# Nanobody designs against a Nocardiopsis single-strand DNA-binding protein

Target, the single-strand DNA-binding protein from Nocardiopsis: MHTSTAAAGIAERPGHRNEVVLEGRVTAEPSVRELPSGDRLVTWRVTVARPGGERDAGRQTDSITCVSFRADIQDATRGWRIGDLVHVTGALRRRYRRSRGFAGGVVEVEASAVRVLGGPSGHRPPEPGGEGASPPGRP

Starting nanobody, numbered sequentially along the chain: EVQLQASGGGLVQAGGSLRLSCAASRSLAYYYSFGWYRQAPGKQRELVASIGYSGITKYPDSVKGRFAISRDNAENTVYLQMNSLKPEDTAVYYCNTEDYDDEEFWGQGTQVTVSS

Co-folded model of the target and the binder:
């Protein structure tokens, strides 16, 4: 008798979950800073449109700050320009800031993976081929 | 609000060791660097160890080789291992965390006294 998992063999592991996916336009270009610790930090901003378009009552977008301490993310974001369409996967991080009071804070996405989907004109780069998928099983 | 709680101070003989702990109350510490500082009476507060997000450490010459900082991000705790202690290490020791926008949060001090 077999019990293979239907979805790629992923074992269930209980735990906390914090996953964010953003797709939107770059509205602040990646900027790398060297911190007093010696770490390098990249920050950028992605603006995401809300469903339903614009209304008289206010903004129909959300502007999300993204950060990463990882060198591979710093490399991957190099050369991103205002207006690029990008995909960001990461985790939501909240930092307490004294100026925001006891209930306040700054919320950012700590990026774990990024991709450019297209330039400011909306043009999307060709995707790499899909090699690496296993062929169908045995005949 | 980020709260830092330092502990592990006490009286120790010269040549001895102590381990200080600094526990943070919030997960925001994952974005922050941590530092240990000390202040002896009549002196300015001075850095004795710092550790960054990726684990980069820094020490002044006065403690290099004798003190070691480490962090446990899963437990939101930073440690200071102090070896080969000297009477001049006597001070109140403070931990802090600093975010990348230069906002600092400090813990209460813990007294370390090294007798000759």
């Amino acid at each position: 008798m077999h019990t293979s998992t239907a979805a790629a063999g992923i074992a269930e592991r209980p735990g906390h979950r914090n996953e964010v996916v953003l797709e939107g336009r770059v509205t602040a270009e990646p900027s790398v800073r060297e911190l007093p610790s010696g770490d390098r930090l990249v920050t950028w901003r992605v603006t995401v449109a809300r469903p339903g378009g614009e209304r008289d009552a206010g903004r129909q977008t959300d502007s999300i700050t993204c950060v990463s301490f990882r060198a591979d993310i710093q490399d991957a974001t190099r050369g991103w320009r205002i207006g690029d369409l990008v995909h960001v996967t990461g985790a939501l991080r909240r930092r307490y800031r004294r100026s925001r009071g006891f209930a306040g804070g700054v919320v950012e996405v700590e990026a774990s993976a990024v991709r450019v989907l297209g330039g400011p004109s909306g043009h999307r780069p060709p995707e790499p081929g899909g090699e690496g998928a296993s062929p169908p099983g045995r005949p | 609000e980020v709260q830092l709680q330092a502990s592990g101070g006490g009286l120790v003989q010269a040549g001895g060791s102590l381990r200080l702990s600094c526990a943070a109350s919030r997960s925001l510490a994952y974005y922050y660097s941590f530092g240990w500082y000390r202040q002896a009476p009549g002196k300015q507060r001075e850095l004795v160890a710092s550790i960054g997000y990726s684990g980069i450490t820094k020490y002044p010459d006065s403690v290099k080789g004798r003190f070691a900082i480490s962090r446990d991000n899963a437990e939101n705790t930073v440690y200071l291992q102090m070896n080969s202690l000297k009477p001049e290490d006597t001070a109140v020791y403070y931990c802090n965390t600093e975010d990348y926008d230069d906002e600092e949060f400090w813990g209460q001090g813990t007294q370390v006294t090294v007798s000759s």

All structures here are computer models, and their binding effects are predicted from those models rather than measured.

## The CDR2 edge and the aromatic contacts

K58N is predicted to destabilize the complex. Binder Lys58 hydrogen-bonds to the backbone of target Pro36, whereas asparagine only grazes neighboring Ser37. The shorter side chain probably cannot reach that backbone.

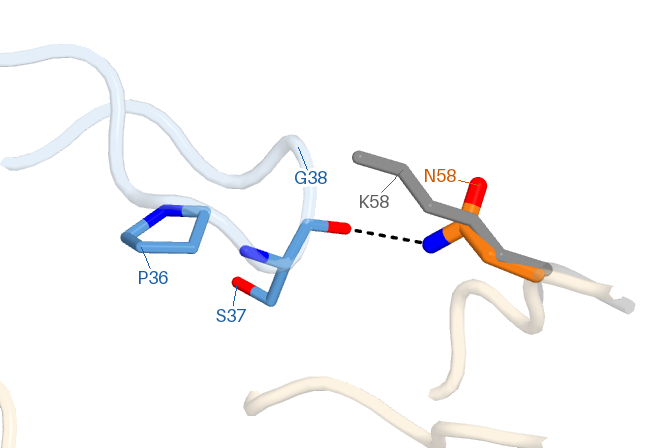
K58N near target Pro36, Ser37 and Gly38, with the old side chain gray, the new one orange and target residues blue. These views use one predicted model apiece and draw its polar contacts as dashes; the text counts only contacts that most of the models share.

Together, Y100Q, E103D and F105E are predicted to destabilize the complex greatly, and no reliable binding mode emerges. In the running best, CDR3's Tyr100 lies against target Leu35, Leu41 and Arg95 and hydrogen-bonds to Arg33, Arg95 and Glu108. Binder Glu103 forms salt bridges with target Arg97 and Arg98, while binder Phe105 rests on target Tyr96. Losing two rings may be costly, but the effects cannot be separated.

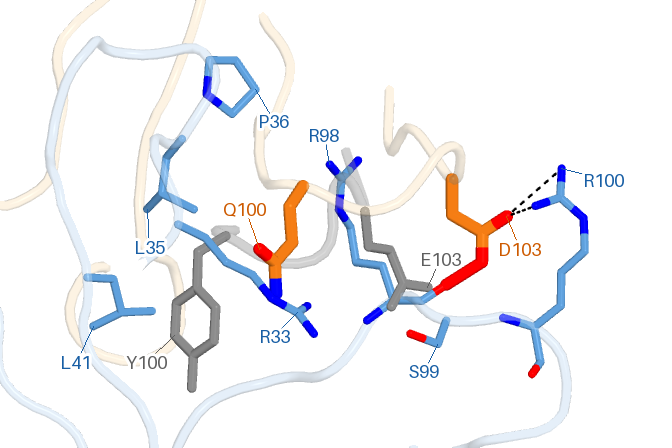
Y100Q and E103D with target Arg33, Leu35, Leu41 and Arg98.

A large predicted destabilization follows from Y32N, G52Q and Y53F, with the binder's placement uncertain. Binder Tyr32 normally hydrogen-bonds to the backbone of target Tyr96. Binder Tyr53 touches target Phe69 and hydrogen-bonds to Glu110 and, through its backbone, Asp39. Phenylalanine lacks the hydroxyl, and glutamine could crowd the spot where binder Gly52 skims target Ser37 and Asp39.

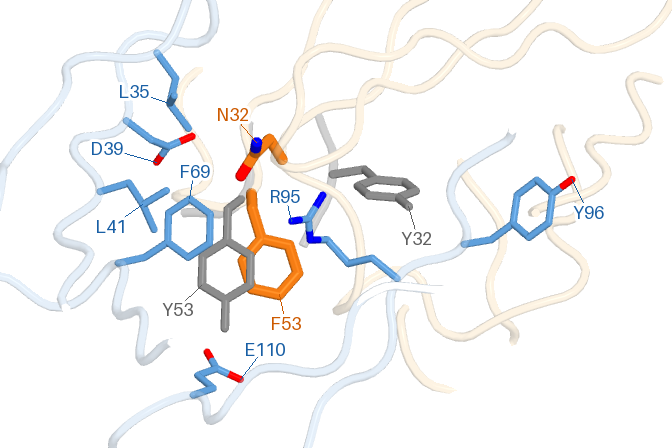
Y32N and Y53F laid onto the earlier pose, with target Asp39, Phe69, Tyr96 and Glu110.

The design with Y32L, D99S and F105I is also predicted to destabilize the complex strongly, leaving no dependable model. It replaces two binder rings that engage target Tyr96 and removes the charge with which binder Asp99 pairs with target Arg95 and Arg97. Weakening several holds on one strand may be too much.

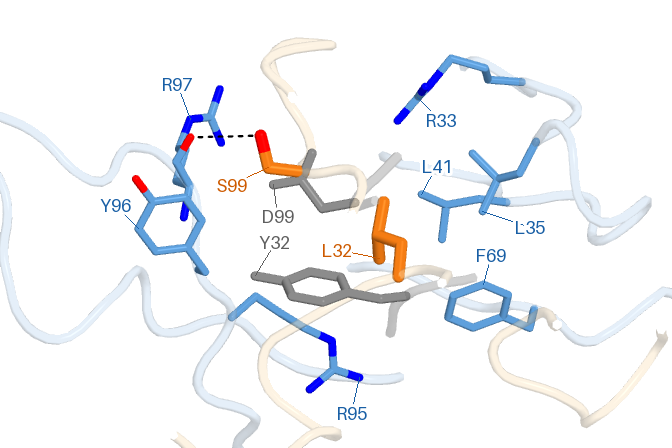
Y32L and D99S with target Arg95, Tyr96 and Arg97.

## CDR3 along the arginine-rich strand

D99G, Y100N and D101E leave predicted stability about unchanged. The binder shifts: its Gly99 backbone bonds to target Arg33, Asn100 bonds to target Arg97 and Glu108, and Glu101 keeps only the Arg97 half of a former pairing with target Arg95 and Arg97. CDR1 gains contacts with target Arg94 and Arg95, while binder Ile56 leaves target Gly38 and Asp39. The new arrangement seems to compensate for losing Tyr100, but the starting design remains the running best.

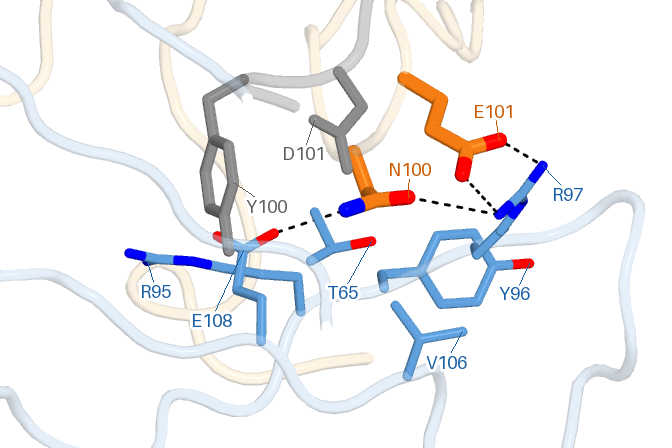
Y100N and D101E, with the old binder laid onto the new pose beside target Arg95, Arg97, Val106 and Glu108.

## CDR2 beside target Asp39 and Phe69

Pairing G52S with Y53N is predicted to destabilize the complex severely. No convincing pose remains to inspect. Asparagine offers little to replace the ring against target Phe69, and even serine adds bulk beside target Ser37 and Asp39.

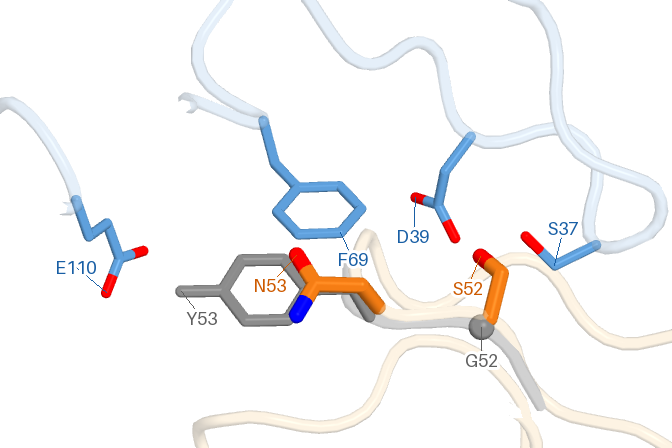
G52S and Y53N laid onto the earlier pose, with target Ser37, Asp39, Phe69 and Glu110.

With G52R and Y53M, the prediction is again a large destabilization and an unresolved pose. Arginine might seem a partner for target Asp39, but it needs far more room than glycine. Methionine, though hydrophobic, lacks the ring and hydroxyl that suit target Phe69 and Glu110.

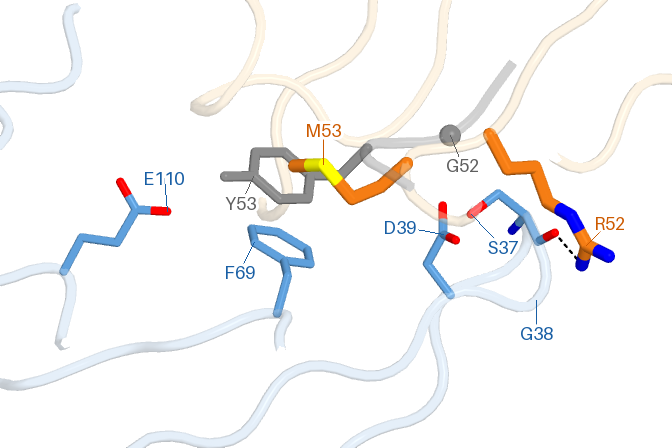
G52R and Y53M with target Ser37, Asp39, Phe69 and Glu110.

## The CDR1, CDR2 and CDR3 contacts with the target's strands

L28I, Y31L and E103D have essentially no net effect on predicted stability and are not kept. Binder position 28 goes from no steady contact to brushing target Tyr96. Leu31 retains tyrosine's contacts with target Arg93 and Arg95 but not Val67. The shorter Asp103 stays against target Arg97 and Arg98 yet loses both salt bridges.

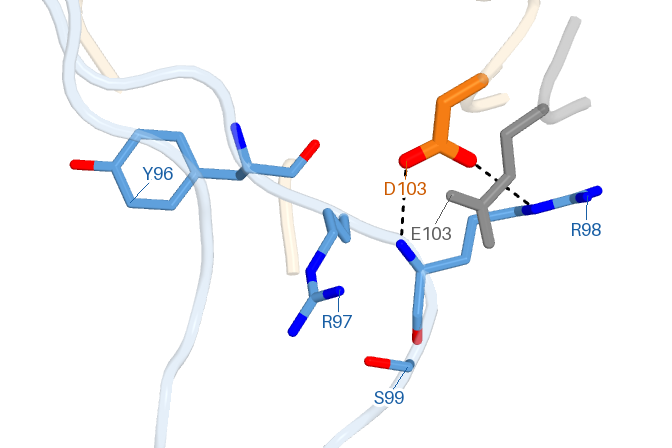
E103D with target Tyr96, Arg97 and Arg98.

Y53D with D101R is predicted to destabilize the complex heavily, and the binder cannot be placed with confidence. Both substitutions plausibly introduce repulsion: binder Asp53 would sit near target Asp39 and Glu110, and binder Arg101 would face Arg95 and Arg97, the target partners of the original aspartate.

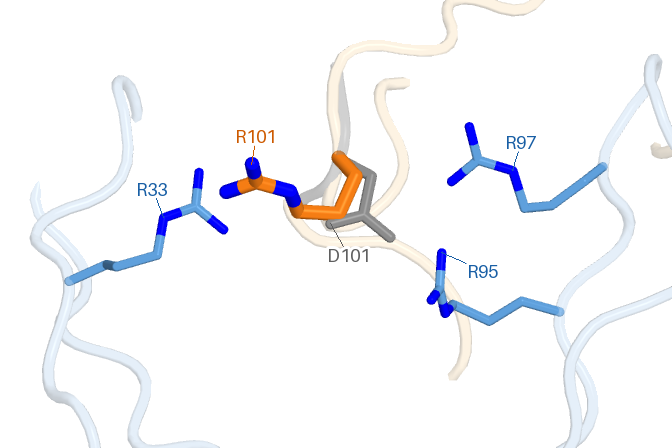
D101R laid onto the earlier pose, with target Arg33, Arg95 and Arg97.

On its own, Y31L is predicted to stabilize the complex, and it becomes the running best. Leucine still lies against target Arg93 and Arg95, while the contact with target Val67 and binder Asp101's salt bridge to target Arg97 disappear. These losses do not explain the gain, though leucine may fit the arginines' nonpolar stems better. The result suggests that L28I, E103D or both offset this benefit earlier.

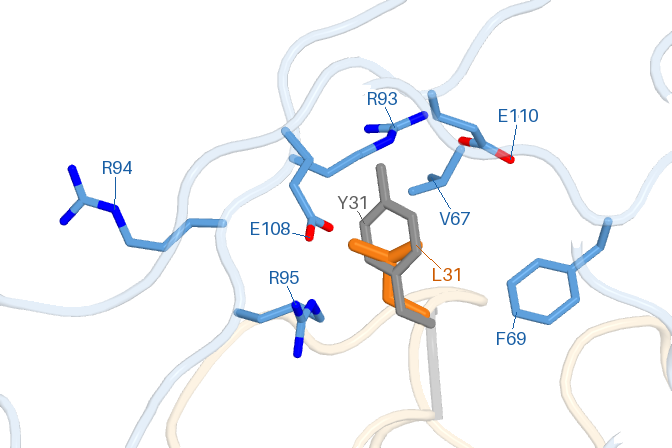
Y31L with target Val67, Arg93 and Arg95.

Adding Y30M and D99G is predicted to destabilize the complex. Methionine preserves tyrosine's contact with target Arg93, but glycine gives up the salt bridges to target Arg95 and Arg97. Binder Asp101 trades target Arg33 for Arg97, and binder Glu103 loses its bond to the backbone of target Arg98. The missing acid is a likely cause, with none of the compensating shift seen in the earlier Gly99 design.

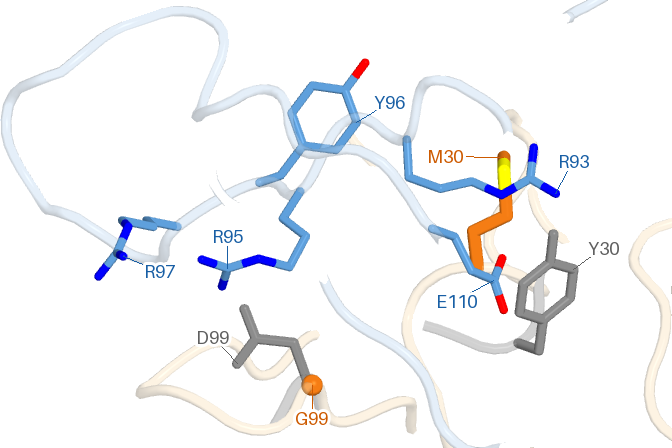
Y30M and D99G with target Arg93, Arg95 and Arg97.

S27G, Y53I and Y100G bring a large predicted destabilization, without a trustworthy pose. Binder Ser27 only skirts target Tyr96. The two tyrosines probably matter more, since in the running best they cover target Leu35, Leu41, Val67 and Phe69 between them.

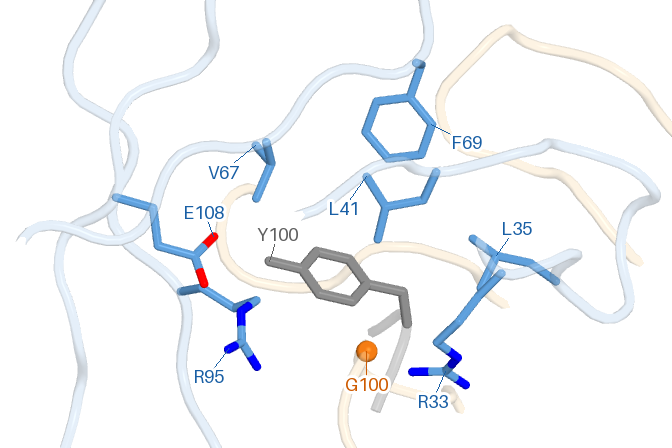
Y100G with target Arg33, Leu35, Leu41, Val67, Arg95 and Glu108.

The combination of Y30R and S54T is predicted to stabilize the complex, and both are carried forward. Binder position 30 exchanges its packing against target Arg93 for a salt bridge with Glu110, despite Arg93's nearby positive charge. In CDR2, Thr54 keeps serine's hydrogen bonds to target Asp39 and, with its extra methyl group, also nestles against Asp39 and Phe69. Binder Tyr100 now reaches that phenylalanine too. Either substitution could supply the gain.

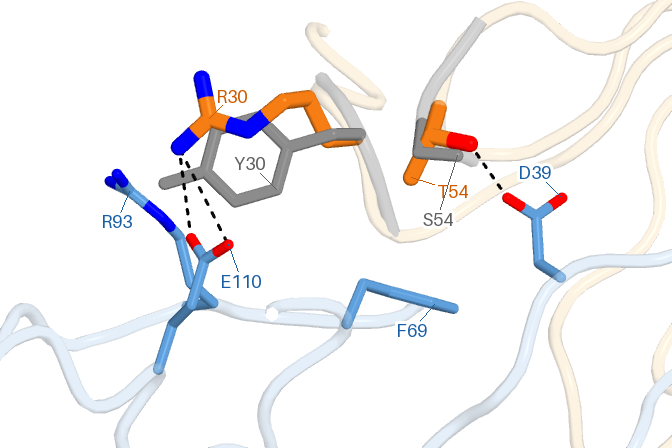
Y30R and S54T with target Asp39, Phe69, Arg93 and Glu110.

Introducing L31Y, I56Y and K58Y is predicted to destabilize the complex sharply, with no settled binding mode. The first reverses a favorable substitution. The others put bulky rings against the target's Pro36 to Asp39 turn, where binder Ile56 fits against Gly38 and Asp39 and binder Lys58 bonds to Pro36. Crowding is a possible explanation.

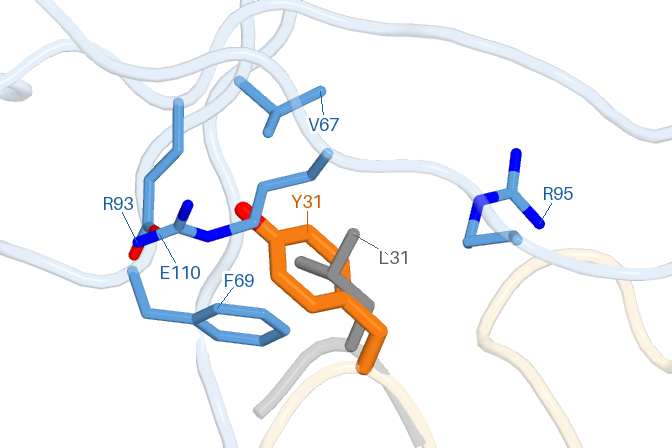
L31Y with target Val67, Arg93 and Arg95.

## The rim near target Tyr96 and Arg33

L28V alone makes little difference to predicted stability, so the running best stands. Valine touches target Tyr96 as leucine does. Elsewhere, binder Arg30 gains contact with target Arg93, binder Tyr100 leaves target Phe69, and binder Asp101 no longer sits close to the like charge of target Glu108.

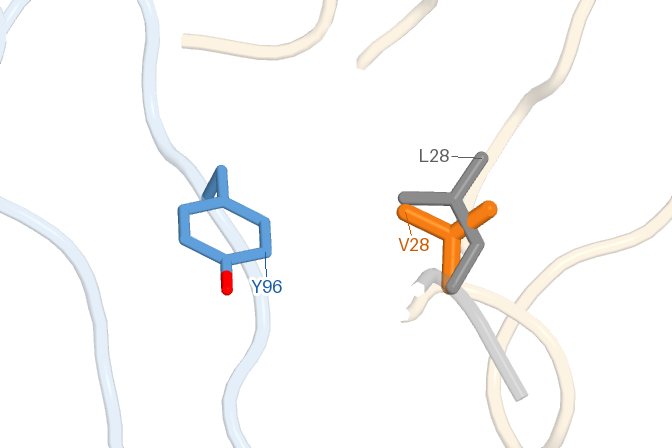
L28V with target Tyr96.

When L28V comes with D101E and D102G, the design is predicted to stabilize the complex and becomes the running best. Binder Asp101 pairs with target Arg33 and Arg95 but lies near Glu108; glutamate keeps only the Arg33 bridge and avoids that acid. Binder Val28 loses steady contact with target Tyr96, binder Tyr100 leaves target Phe69, and position 102 has no steady contact before or after. Since L28V alone is neutral, the CDR3 pair probably contributes. Less repulsion or a more flexible loop could help, though L28V alone also relieves the Glu108 approach, so the contacts leave the cause open.

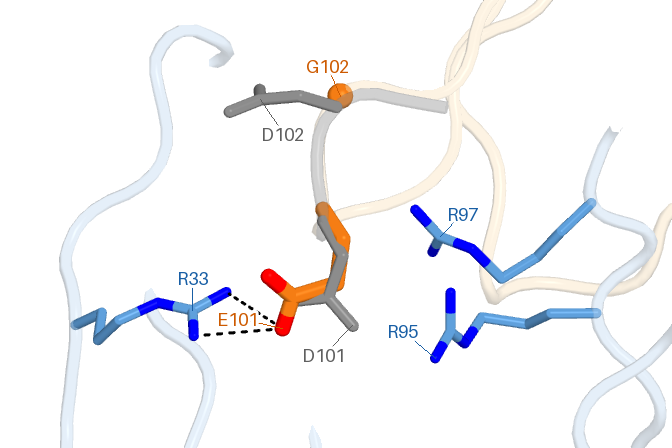
D101E and D102G with target Arg33, Arg95 and Arg97.

## Binder positions 31 and 32 at target Arg95 and Tyr96

Predicted destabilization follows from L31V, Y32R and E103Y. Valine keeps leucine's contacts with target Arg93 and Arg95. Binder Arg32 retains the bond to the backbone of target Tyr96 but no longer lies against Arg95. Binder Tyr103 bonds to target Arg97, yet both salt bridges go, as do the bonds from binder positions 103 and 104 to target Arg98. That loosened grip likely contributes.

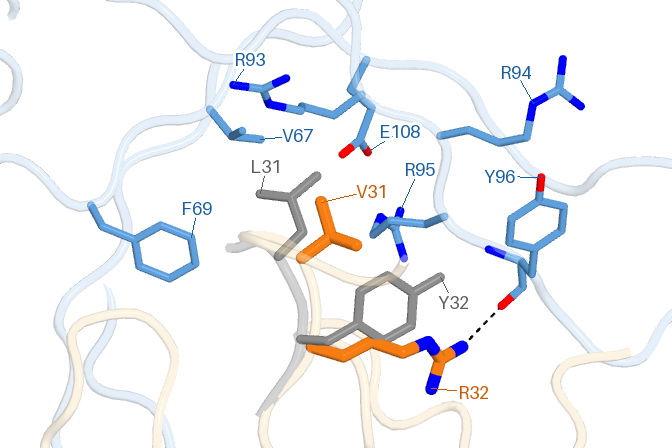
L31V and Y32R with target Arg93, Arg95 and Tyr96.

S27N, L31R and Y32F are predicted to destabilize the complex by a wide margin. Binder position 27 stays marginal to target Tyr96. Arg31 loses leucine's fit against target Arg93 and only grazes Arg95, perhaps repelled by both. Phe32 has no steady contact, which suggests that tyrosine's hydroxyl helps secure this position to the backbone of target Tyr96.

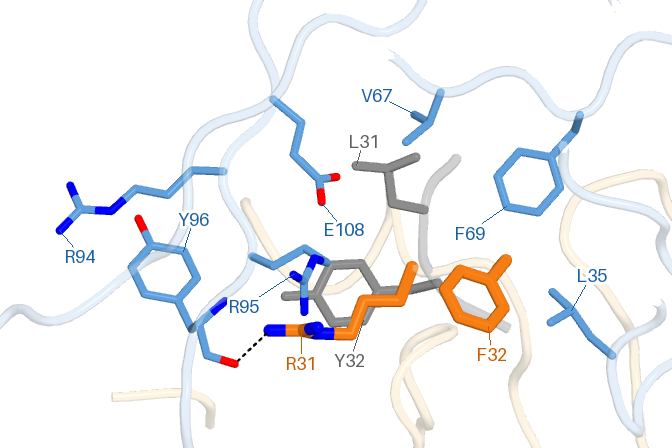
L31R and Y32F with target Arg95 and Tyr96.

## The whole interface

The best design overall carries L28V, Y30R, Y31L, S54T, D101E and D102G. Its modelled interface is confident, and it is predicted to form a far more stable complex than the starting nanobody.

Its sequence: EVQLQASGGGLVQAGGSLRLSCAASRSVARLYSFGWYRQAPGKQRELVASIGYTGITKYPDSVKGRFAISRDNAENTVYLQMNSLKPEDTAVYYCNTEDYEGEEFWGQGTQVTVSS

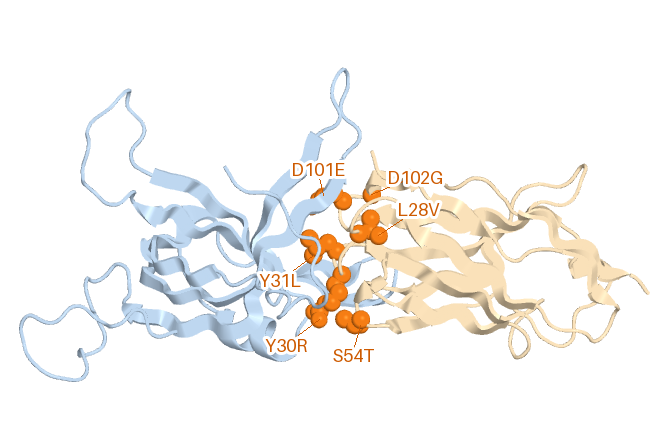
The whole final complex, with the target pale blue, the binder pale orange and side chains that differ from the start as orange spheres.

Along the target's Arg93 to Arg98 strand, the predictions favor leucine at binder position 31, tyrosine at 32 and acids in CDR3: Asp99 for target Arg95 and Arg97, Glu103 for Arg97 and Arg98, and Glu101 for nearby Arg33. Binder Phe105 covers target Tyr96, and binder Arg30 complements target Glu110.

Around target Leu35, Leu41 and Phe69, they favor binder Tyr53 and Tyr100. Every design replacing Tyr53 is predicted to be far less stable, though each carries other substitutions, and Tyr100 is replaced without predicted cost only in a shifted pose. At the target's Pro36 to Asp39 turn, the favored binder residues are a small Gly52, a hydrogen-bonding Thr54, a nonpolar Ile56 and a long Lys58.

The predictions argue against adding bulk at that turn, putting positive charge at binder positions 31 or 101, and stripping rings or acids from several contacts at once. Much of this rests on grouped substitutions; the clearest individual evidence favors Leu31 over tyrosine and Lys58 over asparagine.